# Designing a minibinder for ClpS

The target is the ATP-dependent Clp protease adapter protein ClpS from Alphaproteobacteria.

Target sequence: MTDPTTPSPPDDGGEAGIAVKTKPRTQRPPLYKVLLLNDDFTPMEFVVHILERLFGMTHAQAIEIMLTVHRKGVAVVGVFSHEIAETKVAQVMELARRQQHPLQCTMEKE

Starting binder sequence: MRKKEERFLRAGLYSAYQDYWFLKRLLESSPGDARAKRMAEEMLEDFEIEEKRLEKAFVEFRREKKKEKKQ

Predicted starting complex, target first:
């Protein structure tokens, strides 16, 4: 004798010969890359401090990413949900403009 | 040349000079990552081609500021 306890996930019930509806696909929110772009006027030291302060990088990590921005023209500095990525971009832009730096920060879907 | 354009050129020279010395300090502090050290050395080699130009421009920039102060 087995008693049903809690409902299990619905499986194919196979009743009445009608095709069982397919389960809805799992939907995941998209993630966004936050990108820093190189320019000839923003000091390297400022970029390092931004990465440490706003993206929680260690000093060594921030230097490596800063050098990548310089060499390749762009680097991914984080991956976040849409709302958080927007906040990070706004924070970078605000700090850069407050210090009169033309540093550009953007985001794009991953 | 317009005054705004001249100011931007001077800011670019100042930033390049700051970056040159930042890279030199970085190499002296032993960054610990061999790849980052090699990347910084490559960048510094590029700056060495520009170093004499940067120093010359900076001396001229200081001379111009001194003349403006007297006026």
């Amino acid at each position: 004798m087995t008693d049903p306890t809690t409902p299990s996930p619905p499986d194919d019930g196979g009743e009445a010969g009608i095709a069982v509806k397919t389960k809805p696909r799992t939907q995941r929110p998209p993630l966004y890359k936050v990108l820093l772009l190189n320019d000839d006027f923003t000091p390297m030291e400022f970029v390092v401090h931004i990465l440490e302060r706003l993206f929680g990088m260690t000093h060594a990590q921030a230097i490596e990413i800063m050098l990548t921005v310089h060499r390749k023209g762009v680097a991914v500095v984080g991956v976040f949900s849409h709302e958080i990525a927007e906040t990070k971009v706004a924070q970078v832009m605000e700090l850069a403009r407050r210090q009169q730096h033309p540093l550009q920060c953007t985001m794009e879907k991953e | 040349m317009r005054k705004k354009e001249e100011r931007f050129l001077r800011a670019g020279l100042y930033s390049a000079y700051q970056d040159y010395w930042f890279l030199k300090r970085l190499l002296e502090s032993s960054p610990g990552d061999a790849r980052a050290k090699r990347m910084a050395e490559e960048m510094l080699e590029d700056f060495e081609i520009e170093e004499k130009r940067l120093e010359k421009a900076f001396v001229e920039f200081r001379r111009e500021k001194k003349k403006e102060k007297k006026q």

All structures here are computer models, so every effect on binding is a prediction, not a measurement.

## The first helix and the target's Phe41 region

Is this binder improved by Gly12Lys? It appears so in the model. Gly12, in the binder's first helix, only grazes target Asp40 and Phe41. Lysine forms a salt bridge with Asp40 and lies against Phe41, so its charged tip and hydrocarbon stem both seem useful on this loop. Binder Phe22 also gains contact with target Ile63. This mutant becomes the reference, the best design so far and the basis for further substitutions.

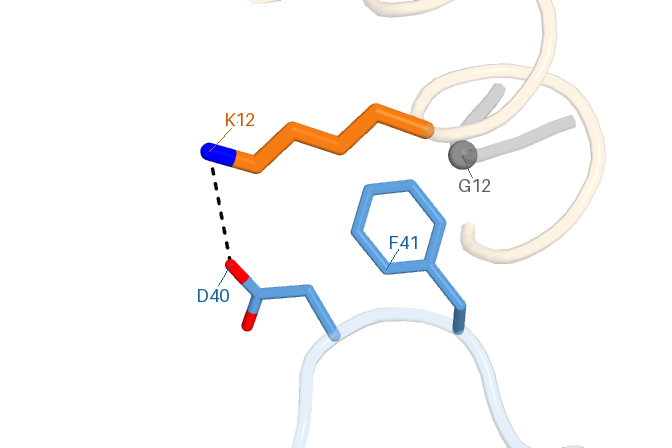
Gly12Lys beside target Asp40 and Phe41, with the old side chain in gray, the new one in orange and target residues in blue. These views use one predicted model apiece and draw its polar contacts as dashes; the text counts only contacts that most of the models share.

What do Phe8Met and Glu42Val do to the strength of the complex? They are predicted to weaken it. Methionine at binder position 8 rests on target Phe41, as phenylalanine does, and neither residue at position 42, in the second helix, holds a steady target contact. The contacts do not explain the loss, and the reference stays.

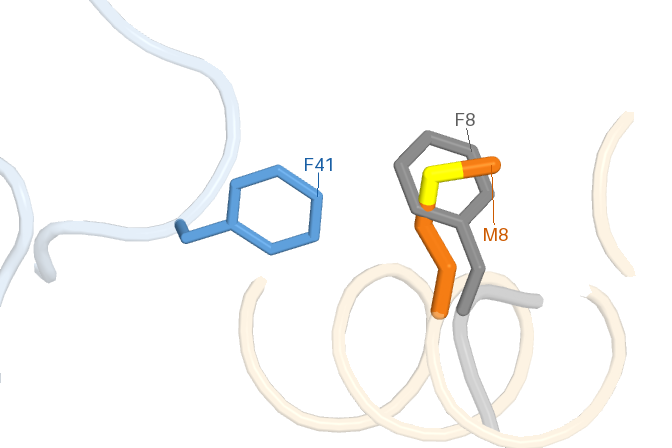
Phe8Met next to target Phe41.

Do Phe22Gln and Glu42Arg weaken the interaction between binder and target? Yes, the predicted interaction is much weaker, and the mutant cannot be placed on ClpS with confidence. In the reference, binder Phe22 lies against target Met44, Glu45, Val48 and Ile63, while Glu42 has no lasting partner. Polar glutamine is probably a poor fit for that largely hydrophobic patch, though the charge reversal at position 42 may also contribute. Neither substitution is kept.

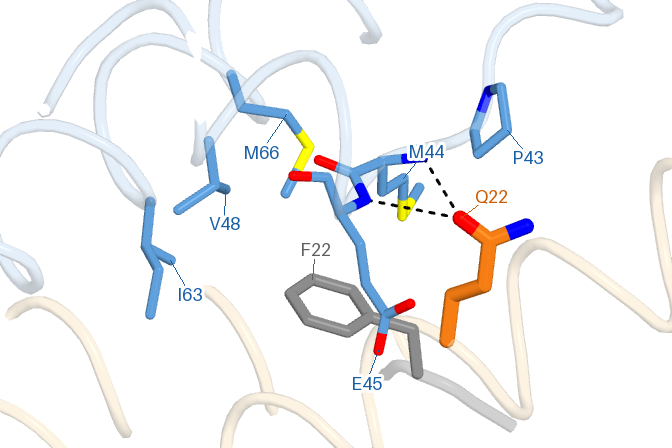
Phe22Gln among target Pro43, Met44, Glu45, Val48, Ile63 and Met66.

How do Ala11Asp, Ser15Phe and Leu26Met affect recognition of the target? Predicted recognition suffers. Binder positions 11 and 15 still touch target Phe41, the new Phe15 also reaches Pro43, and Met26 takes over leucine's contact with Ile63. A charge against an aromatic ring or crowding at position 15 could be the cause, but the substitutions cannot be judged separately. The reference is unchanged.

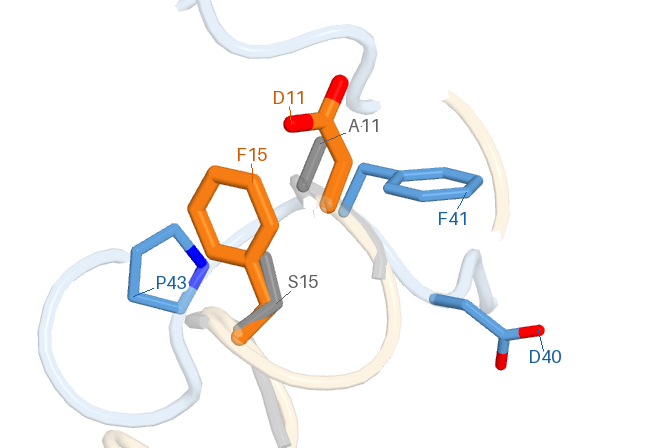
Ser15Phe and Ala11Asp near target Asp40, Phe41 and Pro43.

## The second helix and the target's Ile63 to Arg71 stretch

Is the binder improved by Gln18Leu, Ala36Ile and Met43Asp? The model suggests so. Binder Met43 lies against target Met44, Leu67 and His70, whereas aspartate hydrogen-bonds to His70 and forms a salt bridge with Arg71. Ala36 only brushes target Leu67, while the larger isoleucine meets Ala60 and Glu64. Position 18 stays at the fringe of target Pro43. Both the polar pairing and the added packing may help, and all three substitutions enter the reference.

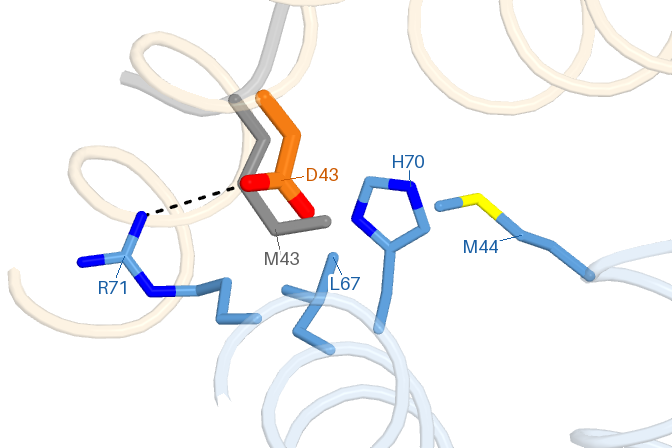
Met43Asp with target Met44, Leu67, His70 and Arg71.

What do Arg35Lys and Ala40Ser do to the complex? They weaken it in the prediction. Binder Arg35 forms a salt bridge with target Glu64, which lysine fails to hold despite its matching charge, perhaps because it is shorter. Ser40 loses alanine's light touch on target Leu67. Binder Ser15 gains a hydrogen bond to the backbone of target Asp40, but Phe22 leaves target Ile63. Both substitutions are dropped.

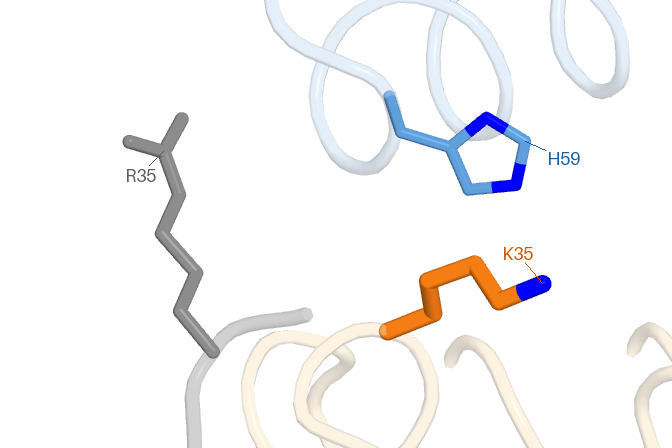
Arg35Lys near target His59, with the old binder laid onto the new pose.

Does Ala40Phe weaken the interaction? Yes, according to the model. The ring reaches target Ile63 and Leu67, where alanine only skims Leu67, but its neighbours rearrange. Binder Phe22 loses target Ile63, Ile36 loses Glu64, and Met39 trades Arg71 for Glu64. The extra bulk seems to disturb existing packing, so the reference keeps Ala40.

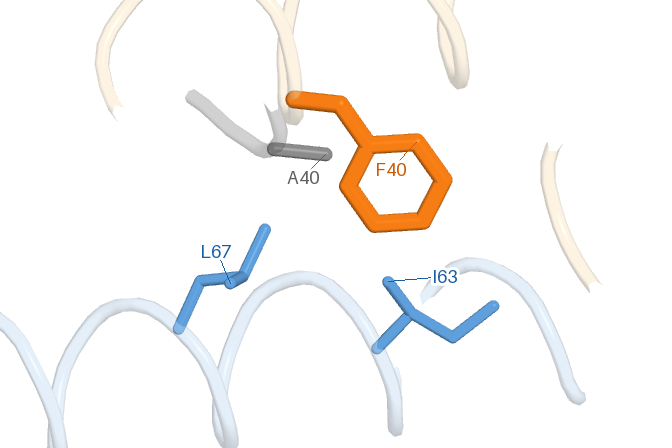
Ala40Phe against target Ile63 and Leu67.

What is the effect of Met39Asn on recognition? Recognition is expected to suffer. Binder Met39 spans target Leu67 and Arg71, while the shorter, polar asparagine retains only Arg71. Losing hydrophobic cover on Leu67 probably outweighs a new hydrogen bond from binder Ser15 to the backbone of target Asp40. Met39 stays.

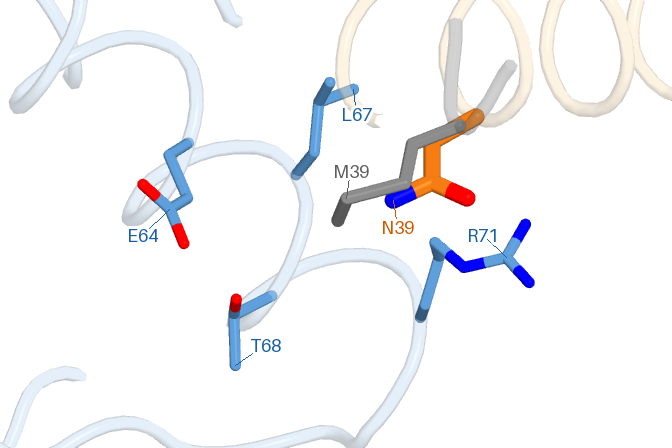
Met39Asn facing target Glu64, Leu67, Thr68 and Arg71.

## Around the target's Met44 and His70

Is the binder improved by Asp19Glu? It appears not; predicted binding worsens sharply, and no reliable bound arrangement emerges. Asp19, in the binder's first helix, nestles against target Met44 and hydrogen-bonds to its backbone. Glutamate has the same charge but is one carbon longer, which suggests that this site has little room to spare. The substitution is discarded.

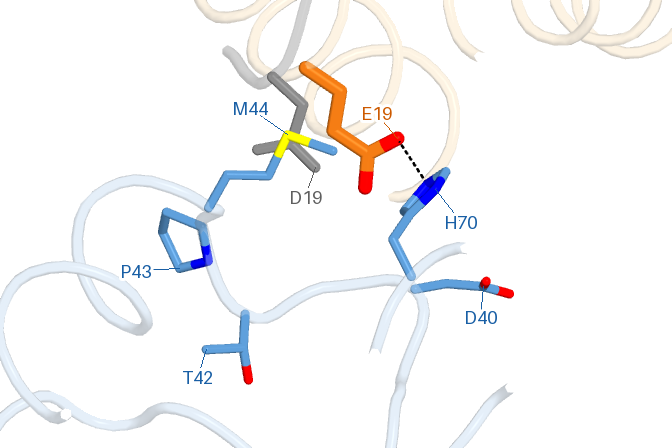
Asp19Glu near target Asp40, Thr42, Pro43, Met44 and His70.

What do Leu18Met, Glu42Gln and Asp43Glu do to the strength of the complex? Nothing notable is predicted. In the current reference, binder Glu42 and Asp43 both form salt bridges with target Arg71, and the mutant loses both. Glu43, however, keeps the hydrogen bond to target His70 and adds contact with Leu67, which may compensate. Met18 drifts off target Pro43, and binder Met39 and Phe47 lose target Arg71 and Met44, respectively. The reference stands.

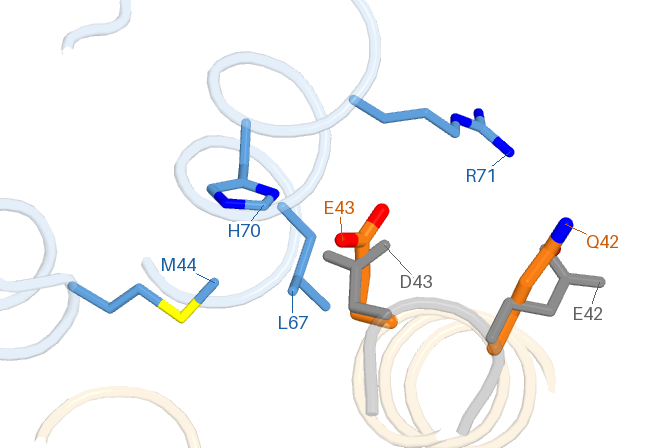
Asp43Glu and Glu42Gln with target Met44, Leu67, His70 and Arg71.

Do Lys12Pro and Met39Phe weaken the interaction? Yes, and the computed loss is large. Binder Pro12 still touches target Phe41 but gives up the salt bridge with Asp40, and proline tends to distort helices. Phe39 keeps methionine's partners, target Leu67 and Arg71. Elsewhere, binder Phe8 leaves target Phe41, Ile36 leaves Glu64, and Asp43 loses its hydrogen bond to His70. Proline is a plausible cause, though it is not tested alone. Neither substitution is carried forward.

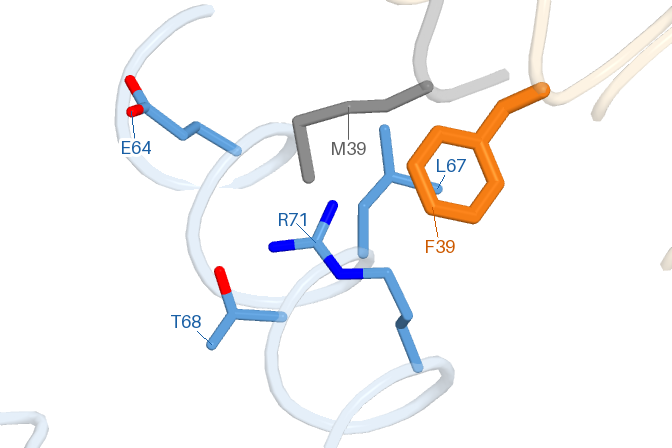
Met39Phe beside target Glu64, Leu67, Thr68 and Arg71.

How does Asp19Ser affect recognition? Modelled recognition improves. Serine preserves both the packing against target Met44 and the hydrogen bond to its backbone. Binder Asp43 gains contact with Met44, while Phe22 loses Met44 and Ile63. Taken with the glutamate result, this suggests that position 19 needs a short hydrogen-bonding group and does not need a charge. The mutant becomes the reference.

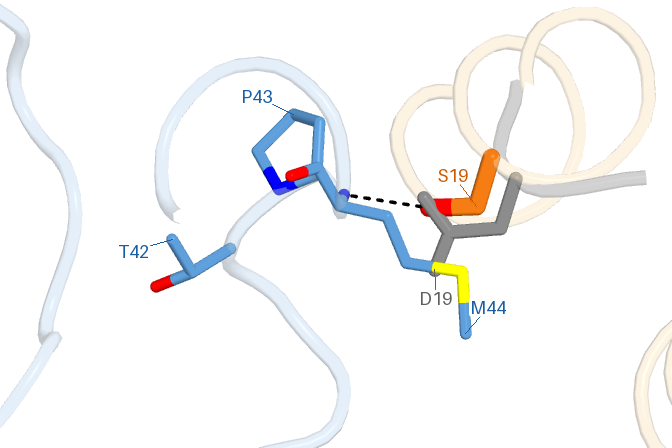
Asp19Ser against target Thr42, Pro43 and Met44.

## The rim and centre of the interface

Is the binder improved by Glu41Thr? It appears not; predicted binding is about the same. Neither side chain at this position in the binder's second helix makes steady contact with ClpS, which probably explains the tolerance. Binder Asp33 comes near the like-charged target Glu64 without evident cost. Glu41 is retained.

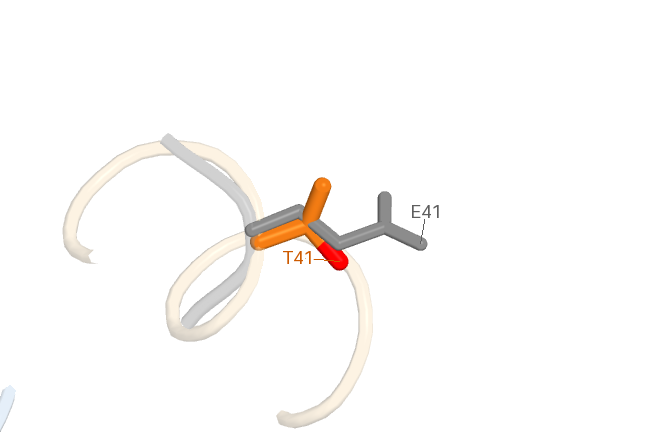
Glu41Thr, with no target residue close enough to be drawn.

What does Glu42Trp do to the complex? It is predicted to weaken it greatly. Binder Glu42 pairs with target Arg71, which tryptophan hardly contacts. Binder Met39 also loses Arg71, although Ile36 gains target Ala60 and Ile63, and Asp43 gains Leu67. The earlier mutant containing Gln42 loses the same salt bridge with little net effect, so tryptophan's bulk or hydrophobicity may matter too. The reference keeps Glu42.

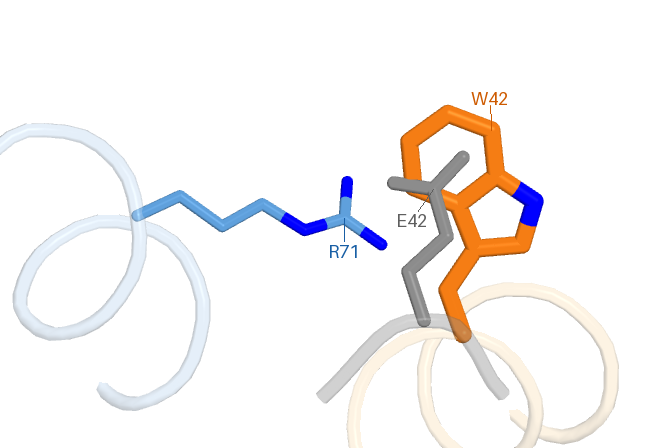
Glu42Trp next to target Arg71.

Do Phe8Ile and Leu26Ile weaken the interaction? No, the computed interaction is essentially unaffected. The binder's new isoleucines keep the old partners, target Phe41 for position 8 and Ile63 for position 26, so these hydrophobic swaps seem tolerated together. Binder Phe22 regains target Met44 and Asp43 reaches Leu67, while Asp33 approaches Glu64. The reference does not change.

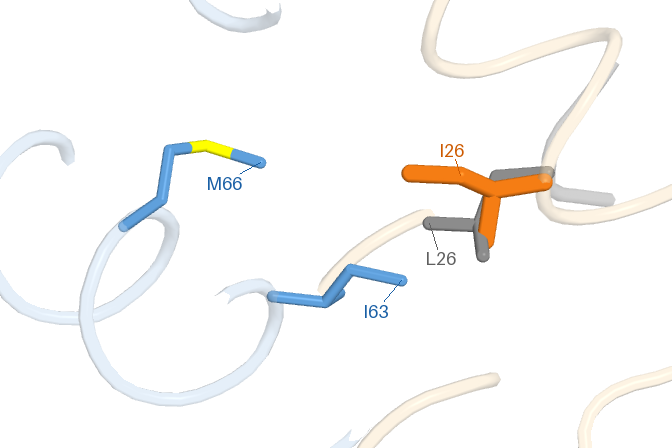
Leu26Ile beside target Ile63 and Met66.

What effect do Ser15Asn, Arg25Lys and Ile36Phe have on recognition? Predicted recognition suffers badly. Binder Ser15 hydrogen-bonds to the backbone of target Phe41, whereas asparagine bonds to that of Asp40. Lys25 loses arginine's salt bridge with target Glu45, and Phe36 shifts from Glu64 to Ile63 and Leu67. Any of these could contribute, and added contacts from binder Phe22 to target Met44 and from Asp43 to Leu67 do not make up the loss. All three substitutions are set aside.

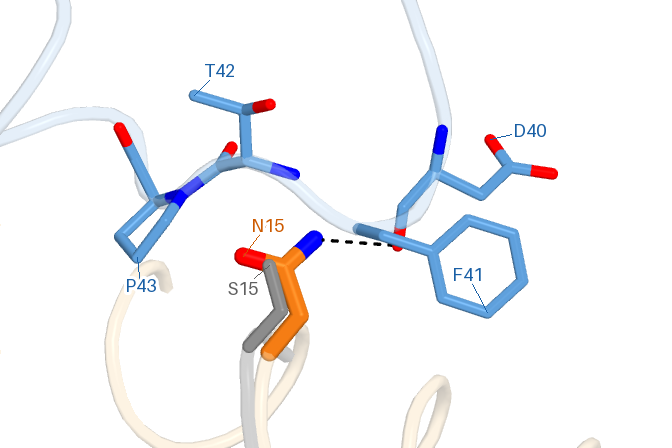
Ser15Asn along target Asp40, Phe41, Thr42 and Pro43.

Is the binder improved by Asp43Ser and Phe47Leu? In the model, it is. Binder Ser43 keeps the hydrogen bond to target His70 but gives up the Arg71 salt bridge and contact with Met44. Leu47 stays on Met44 while releasing His70. Binder Phe8 also leaves target Phe41, and Glu50 nears the like-charged Asp40. These contacts do not explain the gain, though smaller side chains may let the helix settle more comfortably. Both substitutions are kept.

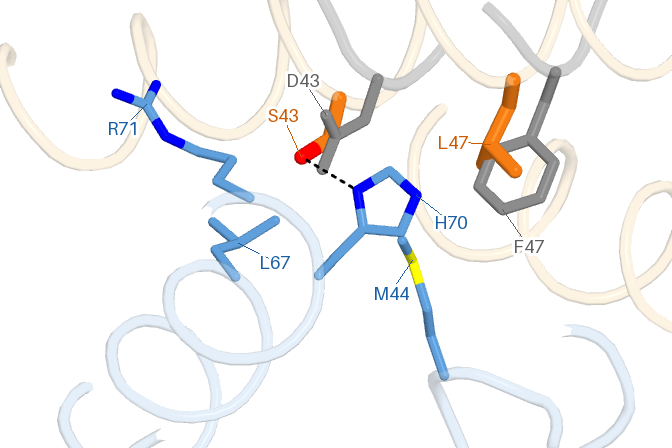
Asp43Ser and Phe47Leu with target Met44, Leu67, His70 and Arg71.

## What ClpS wants from a binder

That last mutant is the best design overall. It differs from the start by Gly12Lys, Gln18Leu, Asp19Ser, Ala36Ile, Met43Ser and Phe47Leu, and its predicted binding is far better, with a confidently modelled interface.

Final binder sequence: MRKKEERFLRAKLYSAYLSYWFLKRLLESSPGDARIKRMAEESLEDLEIEEKRLEKAFVEFRREKKKEKKQ

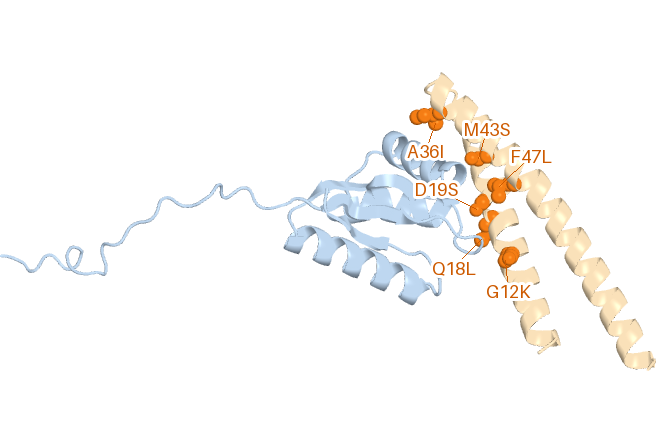
The final complex, with the target in pale blue, the binder in pale orange and side chains that differ from the start as orange spheres.

The predictions favor short hydrogen-bonding side chains at the centre. Binder Ser15 and Ser19 bond to the backbone of target Phe41 and Met44, and Ser43 bonds to His70, as aspartate and glutamate also do at that position.

Around these, the models favor hydrophobic packing. Binder Phe22 covers target Val48, Ile63 and Met66, Leu26 meets Ile63, and Leu23 and Leu47 meet Met44. Ile36 rests on target Glu64, while Met39 and the small Ala40 lie on Leu67. At the rim, the favored design matches charges, pairing binder Lys12 with target Asp40, Arg25 with Glu45, Arg35 with Glu64 and Glu42 with Arg71.

The clearest predicted penalties, from single substitutions, come with a longer side chain at binder position 19, a short polar one at 39, and a bulky aromatic at 40 or 42. Mutants with several substitutions suggest more tentatively avoiding proline at 12, larger residues at 15, a polar residue at 22, and lysine in place of arginine at 25 or 35.